The target is hydrogenase maturation protease from Cyanobacteriota.

Target sequence: MWHEQKILVIQPGNNAESLRSGIEQVRSRFPMAQIVLLCTAQLSRMALSIVDINQVLVHCAIDETGLSGAPERLLNLIELLRVEQFEAAIVLPDENRSPYSFAYLCYLAEIPVRIGVSCEFGGGVLSQCGASLEELLERVQEAA

Starting minibinder: NSSSKRREEDVRELAIIYLTAKIILKRRSKRSSDERSEKLTKALKELQGDLKRVRGRYEREERQ

Co-folded model of the target and the binder:
């Protein structure tokens, strides 16, 4: 029996309701998964109490504006994610930003399944992309 | 204007990713990991293309 998938979920913004909605959708489809949430320091202080996740990760390369700092910070984050060997990454939707920079981050971290809402560009780096998170999760579940 | 600022941030984020990927590629080439280096080189070309497309749309929108 498949024990647990280790899934990275990235919340690019500071919207707690968007985070709750996204995690609910992920958890409903992957009830036994080990979910690690990568989010802002602001959201991290309450995340374990408001969403059903296993771990919260905060890194100085990510703040409320998105990816920040020099490439050395991002390189450190990529290595931290790579050694964890996530089976999948889901970039949660954010009305004010595309998922592509985070999709590339996950690719560099050698995460084999990378899911995000968008079809504009960077689709080659996303394993699954489309108009809504719900649609994408259904497709991933069916392929299993 | 807020849409314009968001796109500038997207360009900056992709540029940081591009520079970081180049560092990773240099490190992998020292380890002789041909398969991983080949995949990363392809991703760098795609990332560079994405960066040009984002800049191009940004420039077109500024003219409107």
């Amino acid at each position: 029996m498949w024990h647990e998938q280790k899934i990275l979920v990235i919340q690019p913004g500071n919207n707690a309701e968007s985070l709750r909605s996204g995690i609910e959708q992920v958890r409903s489809r992957f009830p036994m998964a080990q979910i690690v949430l990568l989010c802002t320091a602001q959201l991290s202080r309450m995340a374990l109490s408001i969403v059903d996740i296993n771990q919260v990760l905060v890194h100085c390369a990510i703040d409320e504006t998105g990816l920040s700092g020099a490439p050395e910070r991002l390189l450190n984050l990529i290595e931290l994610l790579r050694v964890e060997q996530f089976e999948a990454a889901i970039v949660l939707p954010d009305e004010n930003r595309s998922p592509y920079s985070f999709a590339y981050l996950c690719y560099l971290a050698e995460i084999p399944v990378r899911i995000g809402v968008s079809c504009e560009f960077g689709g080659g780096v996303l394993s699954q992309c489309g108009a809504s998170l719900e649609e994408l999760l259904e497709r991933v579940q069916e392929a299993a | 204007n807020s849409s314009s600022k968001r796109r500038e941030e997207d360009v900056r984020e992709l540029a940081i990713i591009y520079l970081t990927a180049k560092i990773i590629l240099k490190r992998r080439s020292k380890r002789s990991s041909d398969e991983r280096s080949e995949k990363l080189t392809k991703a760098l070309k795609e990332l560079q293309g994405d960066l040009k497309r984002v800049r191009g749309r940004y420039e077109r929108e500024e003219r409107q």

All structures and binding outcomes here are computer predictions, not measurements.

## Trial 1: Glu13Leu

Binder Glu13, on the first helix, forms a salt bridge with target Arg97 and hydrogen bonds with Ser101 and the Leu67 backbone. What does Glu13Leu do?

Prediction: It scores below the starting design, which remains the current lead. No reliable pose emerges, but leucine cannot make those polar contacts, which probably explains the drop.

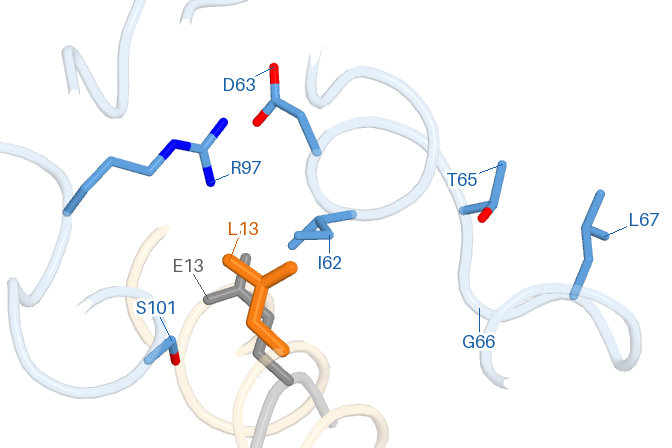
Glu13Leu near target Leu67, Arg97 and Ser101, with the old side chain gray, the new one orange and target residues blue. The close-ups each come from a single predicted structure, whose polar contacts are dashed; a bond that most other predictions lack is treated as absent in the text.

## Trial 2: Glu9Arg

Binder Glu9 only grazes target Thr65. How does reversing its charge with Glu9Arg fare?

Prediction: The mutation is computed to be favorable and is kept. Arg9 hydrogen bonds to the backbone of target Asn96 and lies against Arg97, while binder Arg6 gains a salt bridge with target Glu120. These gains apparently outweigh having two positive charges close together.

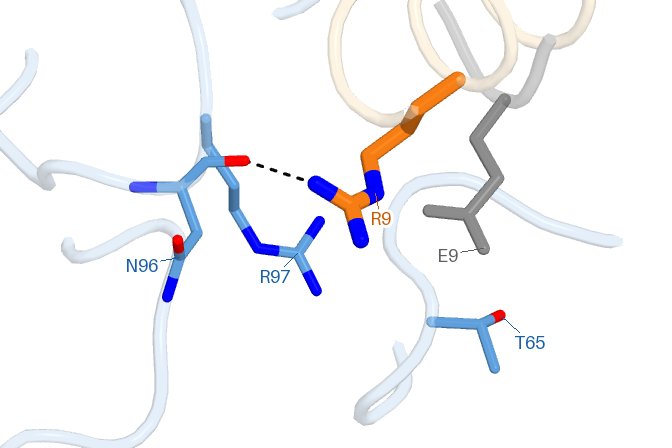
Glu9Arg beside target Thr65, Asn96 and Arg97.

## Trial 3: Ile24Thr and Leu47Tyr

Binder Ile24 rests against target Leu75, Ile78 and Leu108, while Leu47, on the binder's second helix, meets target Tyr104. What follows from Ile24Thr with Leu47Tyr?

Prediction: The pair scores below the current lead and is dropped, with no dependable pose. Threonine may suit the hydrophobic patch poorly, or tyrosine may crowd Tyr104, but the effects cannot be separated.

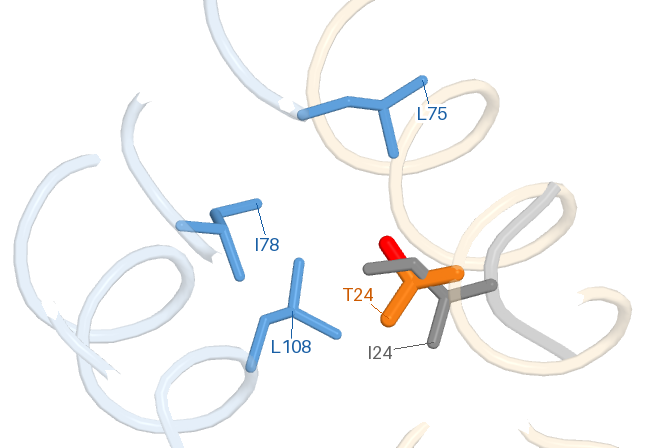
Ile24Thr with target Leu75, Ile78 and Leu108.

## Trial 4: Asp50His

On the second helix, binder Asp50 hydrogen bonds to target Tyr104. What happens with Asp50His?

Prediction: This design scores above the current lead and replaces it. His50 keeps the hydrogen bond and also packs against target Tyr100 and Tyr104. A ring with polar atoms plausibly suits these tyrosines better than a small charged group does.

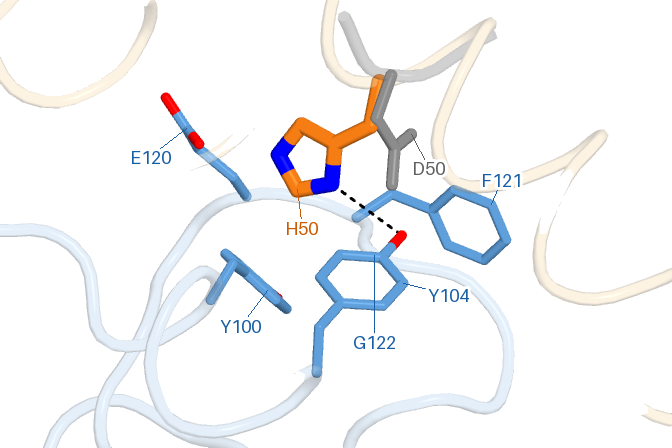
Asp50His near target Tyr100, Tyr104 and Phe121.

## Trial 5: Val54Ala and Arg57Lys

Neither Val54 nor Arg57 of the current lead touches the target consistently. Do Val54Ala and Arg57Lys make a difference?

Prediction: Together they are computed to be favorable, and both carry forward. Neither new residue makes a lasting contact, so the interface offers no explanation, and neither mutation can be credited alone.

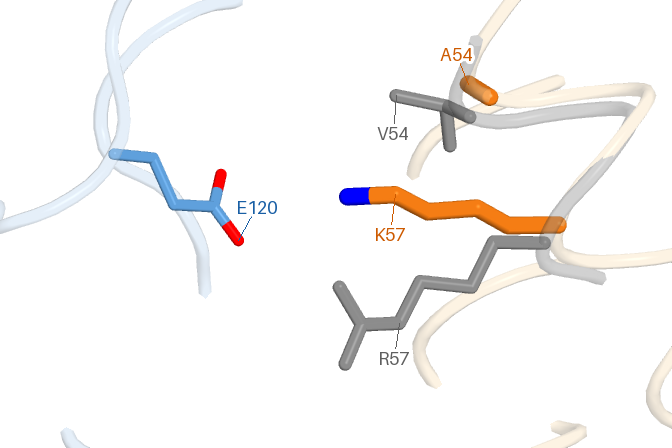
Val54Ala and Arg57Lys, shown with target Glu120.

## Trial 6: Arg9Trp and His50Trp

Binder Arg9 engages target Asn96 and Arg97, and binder His50 sits against target Tyr100 and Tyr104. How do Arg9Trp and His50Trp compare?

Prediction: The double mutant scores far below the current lead and is discarded. Its placement is uncertain. Losing arginine's backbone hydrogen bond or adding bulky rings could be responsible, with the cost arising at either site or both.

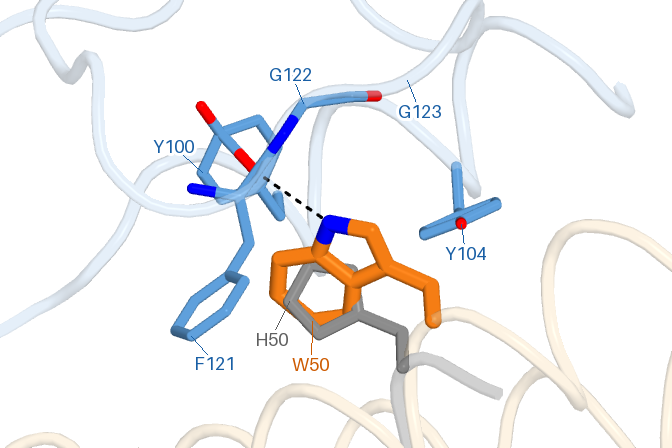
His50Trp near target Tyr100, Tyr104 and Phe121.

## Trial 7: Leu19Ile and Glu46Ala

Binder Leu19 leans on target Pro71, while binder Glu46 brushes target Tyr104, Gly123, Gly124 and Val125. What comes of Leu19Ile with Glu46Ala?

Prediction: The design scores about level with the current lead, so neither mutation is kept. Ile19 still meets Pro71, and Ala46 just reaches Tyr104. The isomer swap seems to preserve packing, and the glutamate's faint contacts probably contribute little.

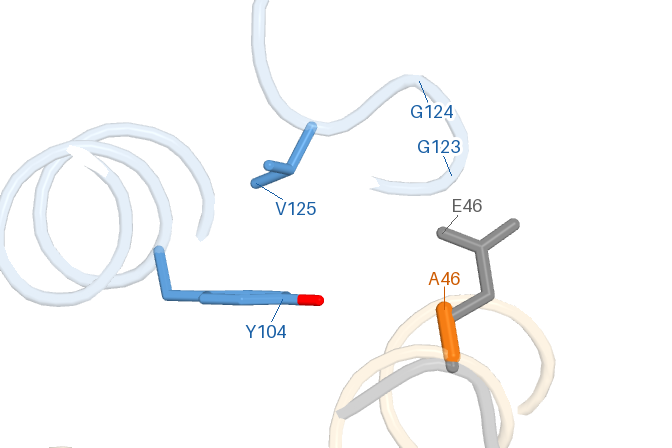
Glu46Ala beside target Tyr104, Gly123, Gly124 and Val125.

## Trial 8: Ile16Thr

Binder Ile16 contacts target Leu74. What is the effect of a smaller, more polar side chain, as in Ile16Thr?

Prediction: The mutation is computed to be roughly neutral, and Ile16 stays. Thr16 touches target Pro71 and Leu74, suggesting that a small branched residue provides enough packing here.

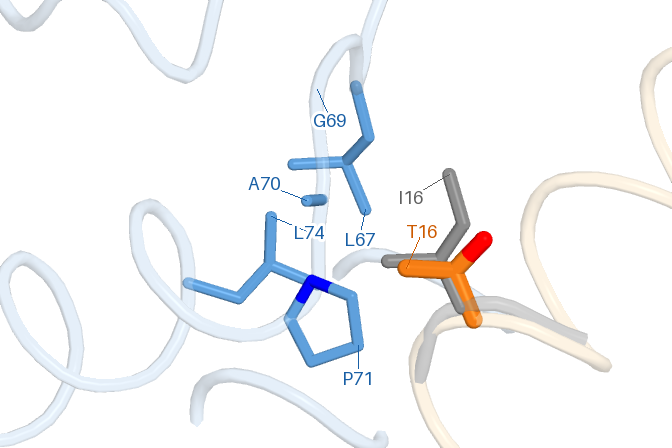
Ile16Thr near target Leu67, Pro71 and Leu74.

## Trial 9: Ala21Leu

Binder Ala21 lies against target Leu108. How does the design respond to Ala21Leu?

Prediction: It scores above the current lead and takes its place. Leu21 also meets Leu108, and its larger nonpolar surface may fill the space better. Other contacts rearrange: binder Lys57 gains a salt bridge with target Glu120, while binder Ile16 and Ile24 lose target Leu74 and Ile78, respectively.

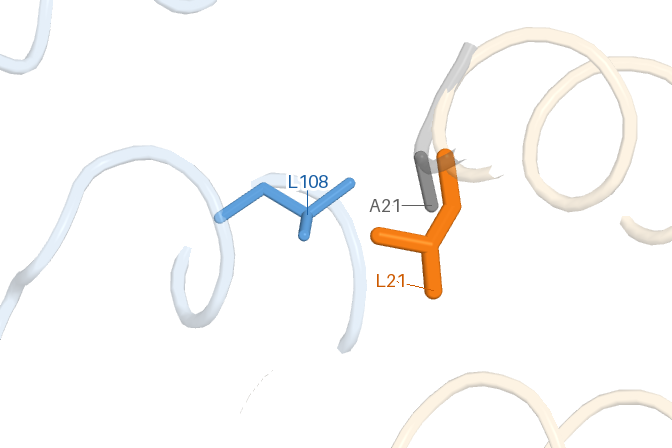
Ala21Leu next to target Leu108.

## Trial 10: Leu19Glu

Binder Leu19 now only skims target Pro71. What does adding a charge through Leu19Glu do?

Prediction: It is computed to be strongly unfavorable and is dropped. Glu19 finds no stable partner, and binder Arg9, Arg12 and Glu13 lose their hydrogen bonds to the target backbone. The cost may come from unsettling this polar network farther along the helix.

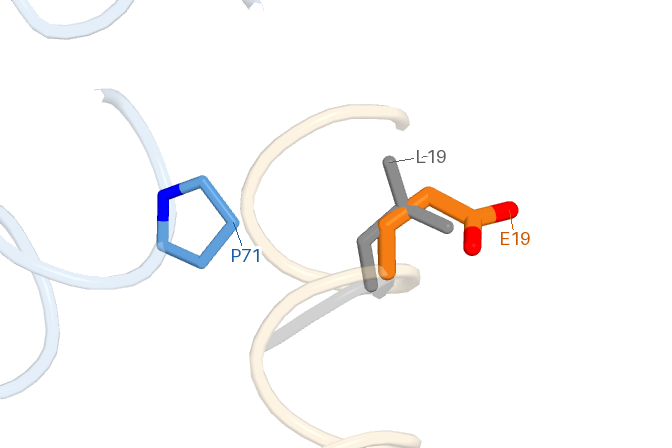
Leu19Glu with target Pro71.

## Trial 11: Ile16Phe

In the current lead, Ile16 rests on target Ser68. How does an aromatic ring fare there, with Ile16Phe?

Prediction: The mutant scores below the current lead and is set aside. Phe16 spreads across the target from Leu67 through Pro71 and reaches Leu74. The wider contact does not explain the drop, though the ring may be too bulky for this loop.

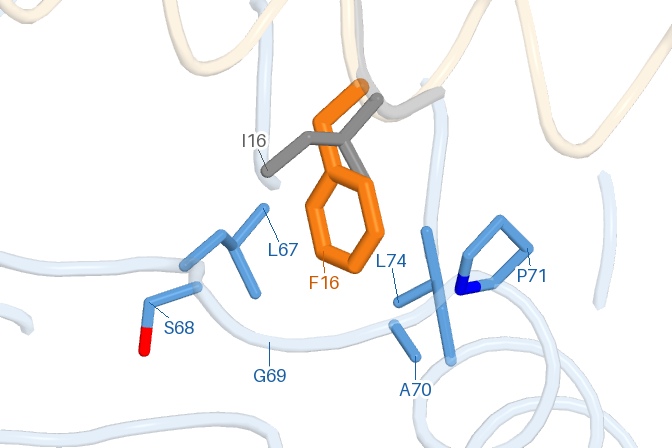
Ile16Phe alongside target Leu67 through Pro71, and Leu74.

## Trial 12: Ser32Ile

Ser32, in the loop between the binder's helices, has no persistent contact with the target. Does Ser32Ile matter?

Prediction: It scores far below the current lead, so serine stays. Ile32 makes no lasting contact either, though binder Leu14 and Ile16 lose their packing on target Ser101 and Ser68. The cause is unclear; a branched hydrophobic residue might disturb the turn that positions the helices.

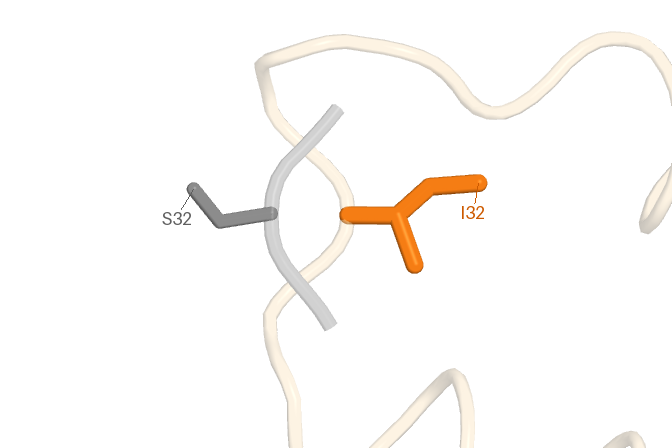
Ser32Ile, with the old binder overlaid on the new pose and no target residue near enough to draw.

## Trial 13: His50Thr

Binder His50 packs against target Tyr100 and Tyr104 and hydrogen bonds to the latter. What does His50Thr change?

Prediction: The mutation is computed to be highly unfavorable and is not kept. Thr50 retains both interactions with Tyr104 and touches target Phe121, but loses Tyr100. The salt bridge from binder Lys57 to target Glu120 also disappears. As with aspartate, the hydrogen bond alone seems unable to match a ring that reaches both tyrosines.

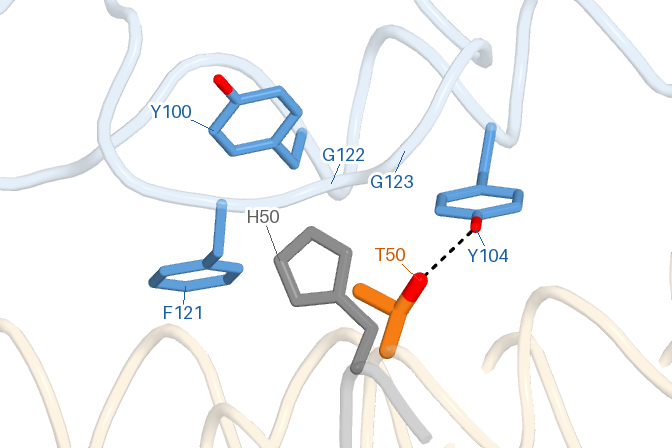
His50Thr among target Tyr100, Tyr104 and Phe121.

## Trial 14: Ile16Phe and Arg53Val

Binder Ile16 touches target Ser68, whereas binder Arg53 has no regular partner on the target. What if Ile16Phe is paired with Arg53Val?

Prediction: The combination scores below the current lead, which stands. Phe16 meets target Leu67, Ser68 and Leu74, and Val53 holds no steady contact. Ile16Phe is unfavorable alone, so it may account for this result too.

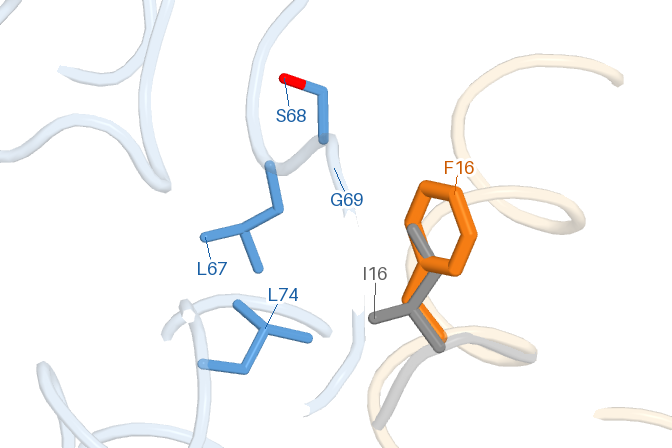
Ile16Phe near target Leu67, Ser68, Gly69 and Leu74.

## Trial 15: Ile17Thr and Leu19Lys

Binder Ile17 nestles among target Leu67, Leu74, Tyr104 and Leu105, while binder Leu19 grazes target Pro71. How do Ile17Thr and Leu19Lys fare together?

Prediction: They are computed to be unfavorable, and both are dropped. The binder shifts, Thr17 trades the hydrophobic cluster for packing and a hydrogen bond with target Ser101, and Lys19 finds no steady partner. Lost nonpolar packing is a likely cause, though charge at position 19 may contribute.

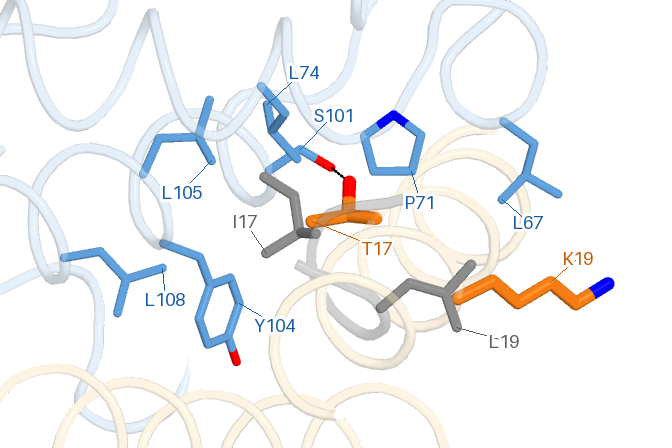
Ile17Thr and Leu19Lys with target Leu67, Pro71, Leu74, Ser101, Tyr104 and Leu105.

## Trial 16: Thr20Lys

Binder Thr20 sits on target Leu74 and Leu75. What results from Thr20Lys?

Prediction: This design scores far below the current lead and is discarded. Lys20 touches target Pro71 and Leu74 in an altered pose, and binder Arg6 and Arg9 lose their interactions with target Asn96. A long, charged side chain probably fits this leucine surface poorly.

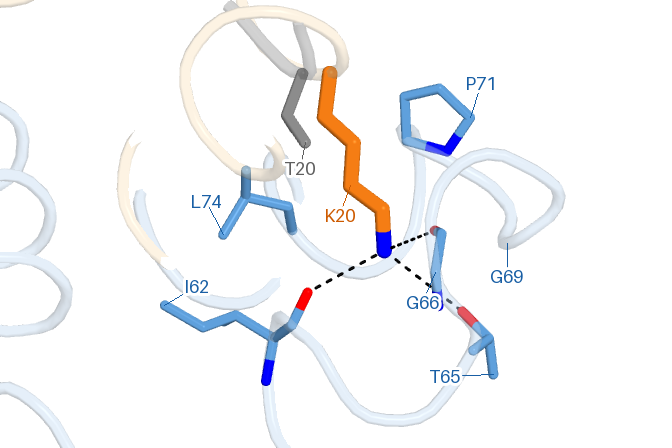
Thr20Lys near target Pro71 and Leu74, with the old binder overlaid on the new pose.

## Trial 17: Ile16Phe and Thr20Val

Binder Ile16 contacts target Ser68, and binder Thr20 contacts target Leu74 and Leu75. What about Ile16Phe together with Thr20Val?

Prediction: The pair is computed to be unfavorable and is not carried forward. Val20 keeps both leucines and adds target Pro71, while Phe16 again covers the neighboring loop. The outcome resembles that of Ile16Phe alone, leaving valine's own effect unresolved.

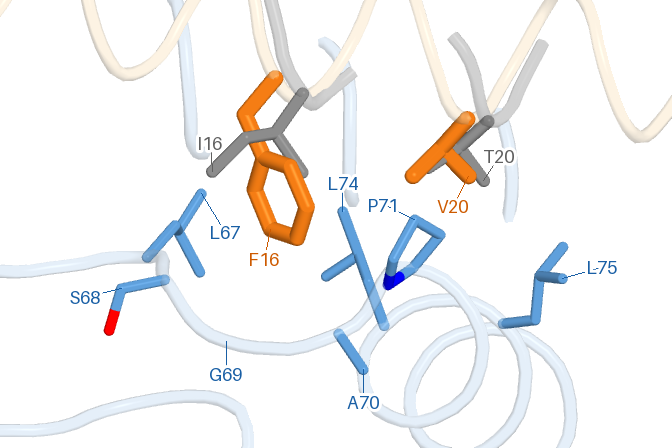
Ile16Phe and Thr20Val beside target Leu67 through Pro71, Leu74 and Leu75.

## Trial 18: Asp10Ser

Binder Asp10 makes only glancing contact with target Arg97 and Ser98. What does Asp10Ser do?

Prediction: It scores far below the current lead, and aspartate remains. Ser10 hydrogen bonds to Ser98, but the binder moves, and its Arg12 and Glu13 lose hydrogen bonds to the backbones of target Thr65 and Leu67. Aspartate's charge may help offset the nearby binder Arg9 and target Arg97.

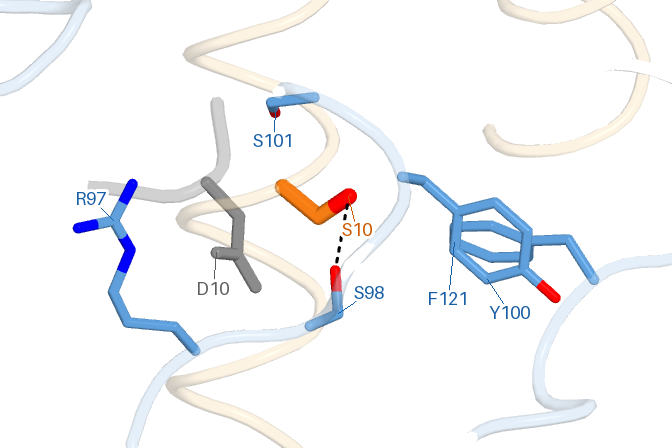
Asp10Ser near target Arg97, Ser98, Tyr100 and Ser101.

## What does this target want from a binder?

The best design overall carries Glu9Arg, Ala21Leu, Asp50His, Val54Ala and Arg57Lys. It scores far above the start, with a confidently predicted interface.

Final sequence: NSSSKRRERDVRELAIIYLTLKIILKRRSKRSSDERSEKLTKALKELQGHLKRARGKYEREERQ

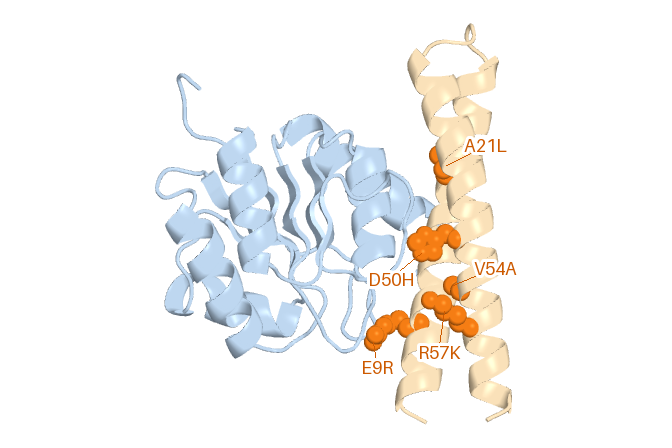
The whole final complex, with the target pale blue, the binder pale orange and side chains that differ from the start as orange spheres.

The predictions favor a first helix that begins with polar contacts: Arg9 to the backbone of target Asn96, Arg12 to that of target Thr65, and Glu13 to target Leu67, Arg97 and Ser101, with binder Asp10 retained nearby. Farther along, they favor largely nonpolar packing, with binder Ile17 in the target's leucine and tyrosine cluster, a compact residue such as Thr20 on target Leu74 and Leu75, and binder Leu21 and Ile24 on target Leu108 and Leu75.

On the second helix, histidine is the best residue tried at position 50, reaching target Tyr100 and Tyr104. Binder Leu47 also meets Tyr104, while binder Arg36 and Lys57 form modelled salt bridges with target Glu110 and Glu120.

The predictions disfavor leucine at binder position 13, phenylalanine at 16, glutamate at 19, lysine at 20 and threonine at 50. They also argue for care where the binder makes little or no contact, as at Asp10 and Ser32, since a mutation there can still sharply weaken predicted binding.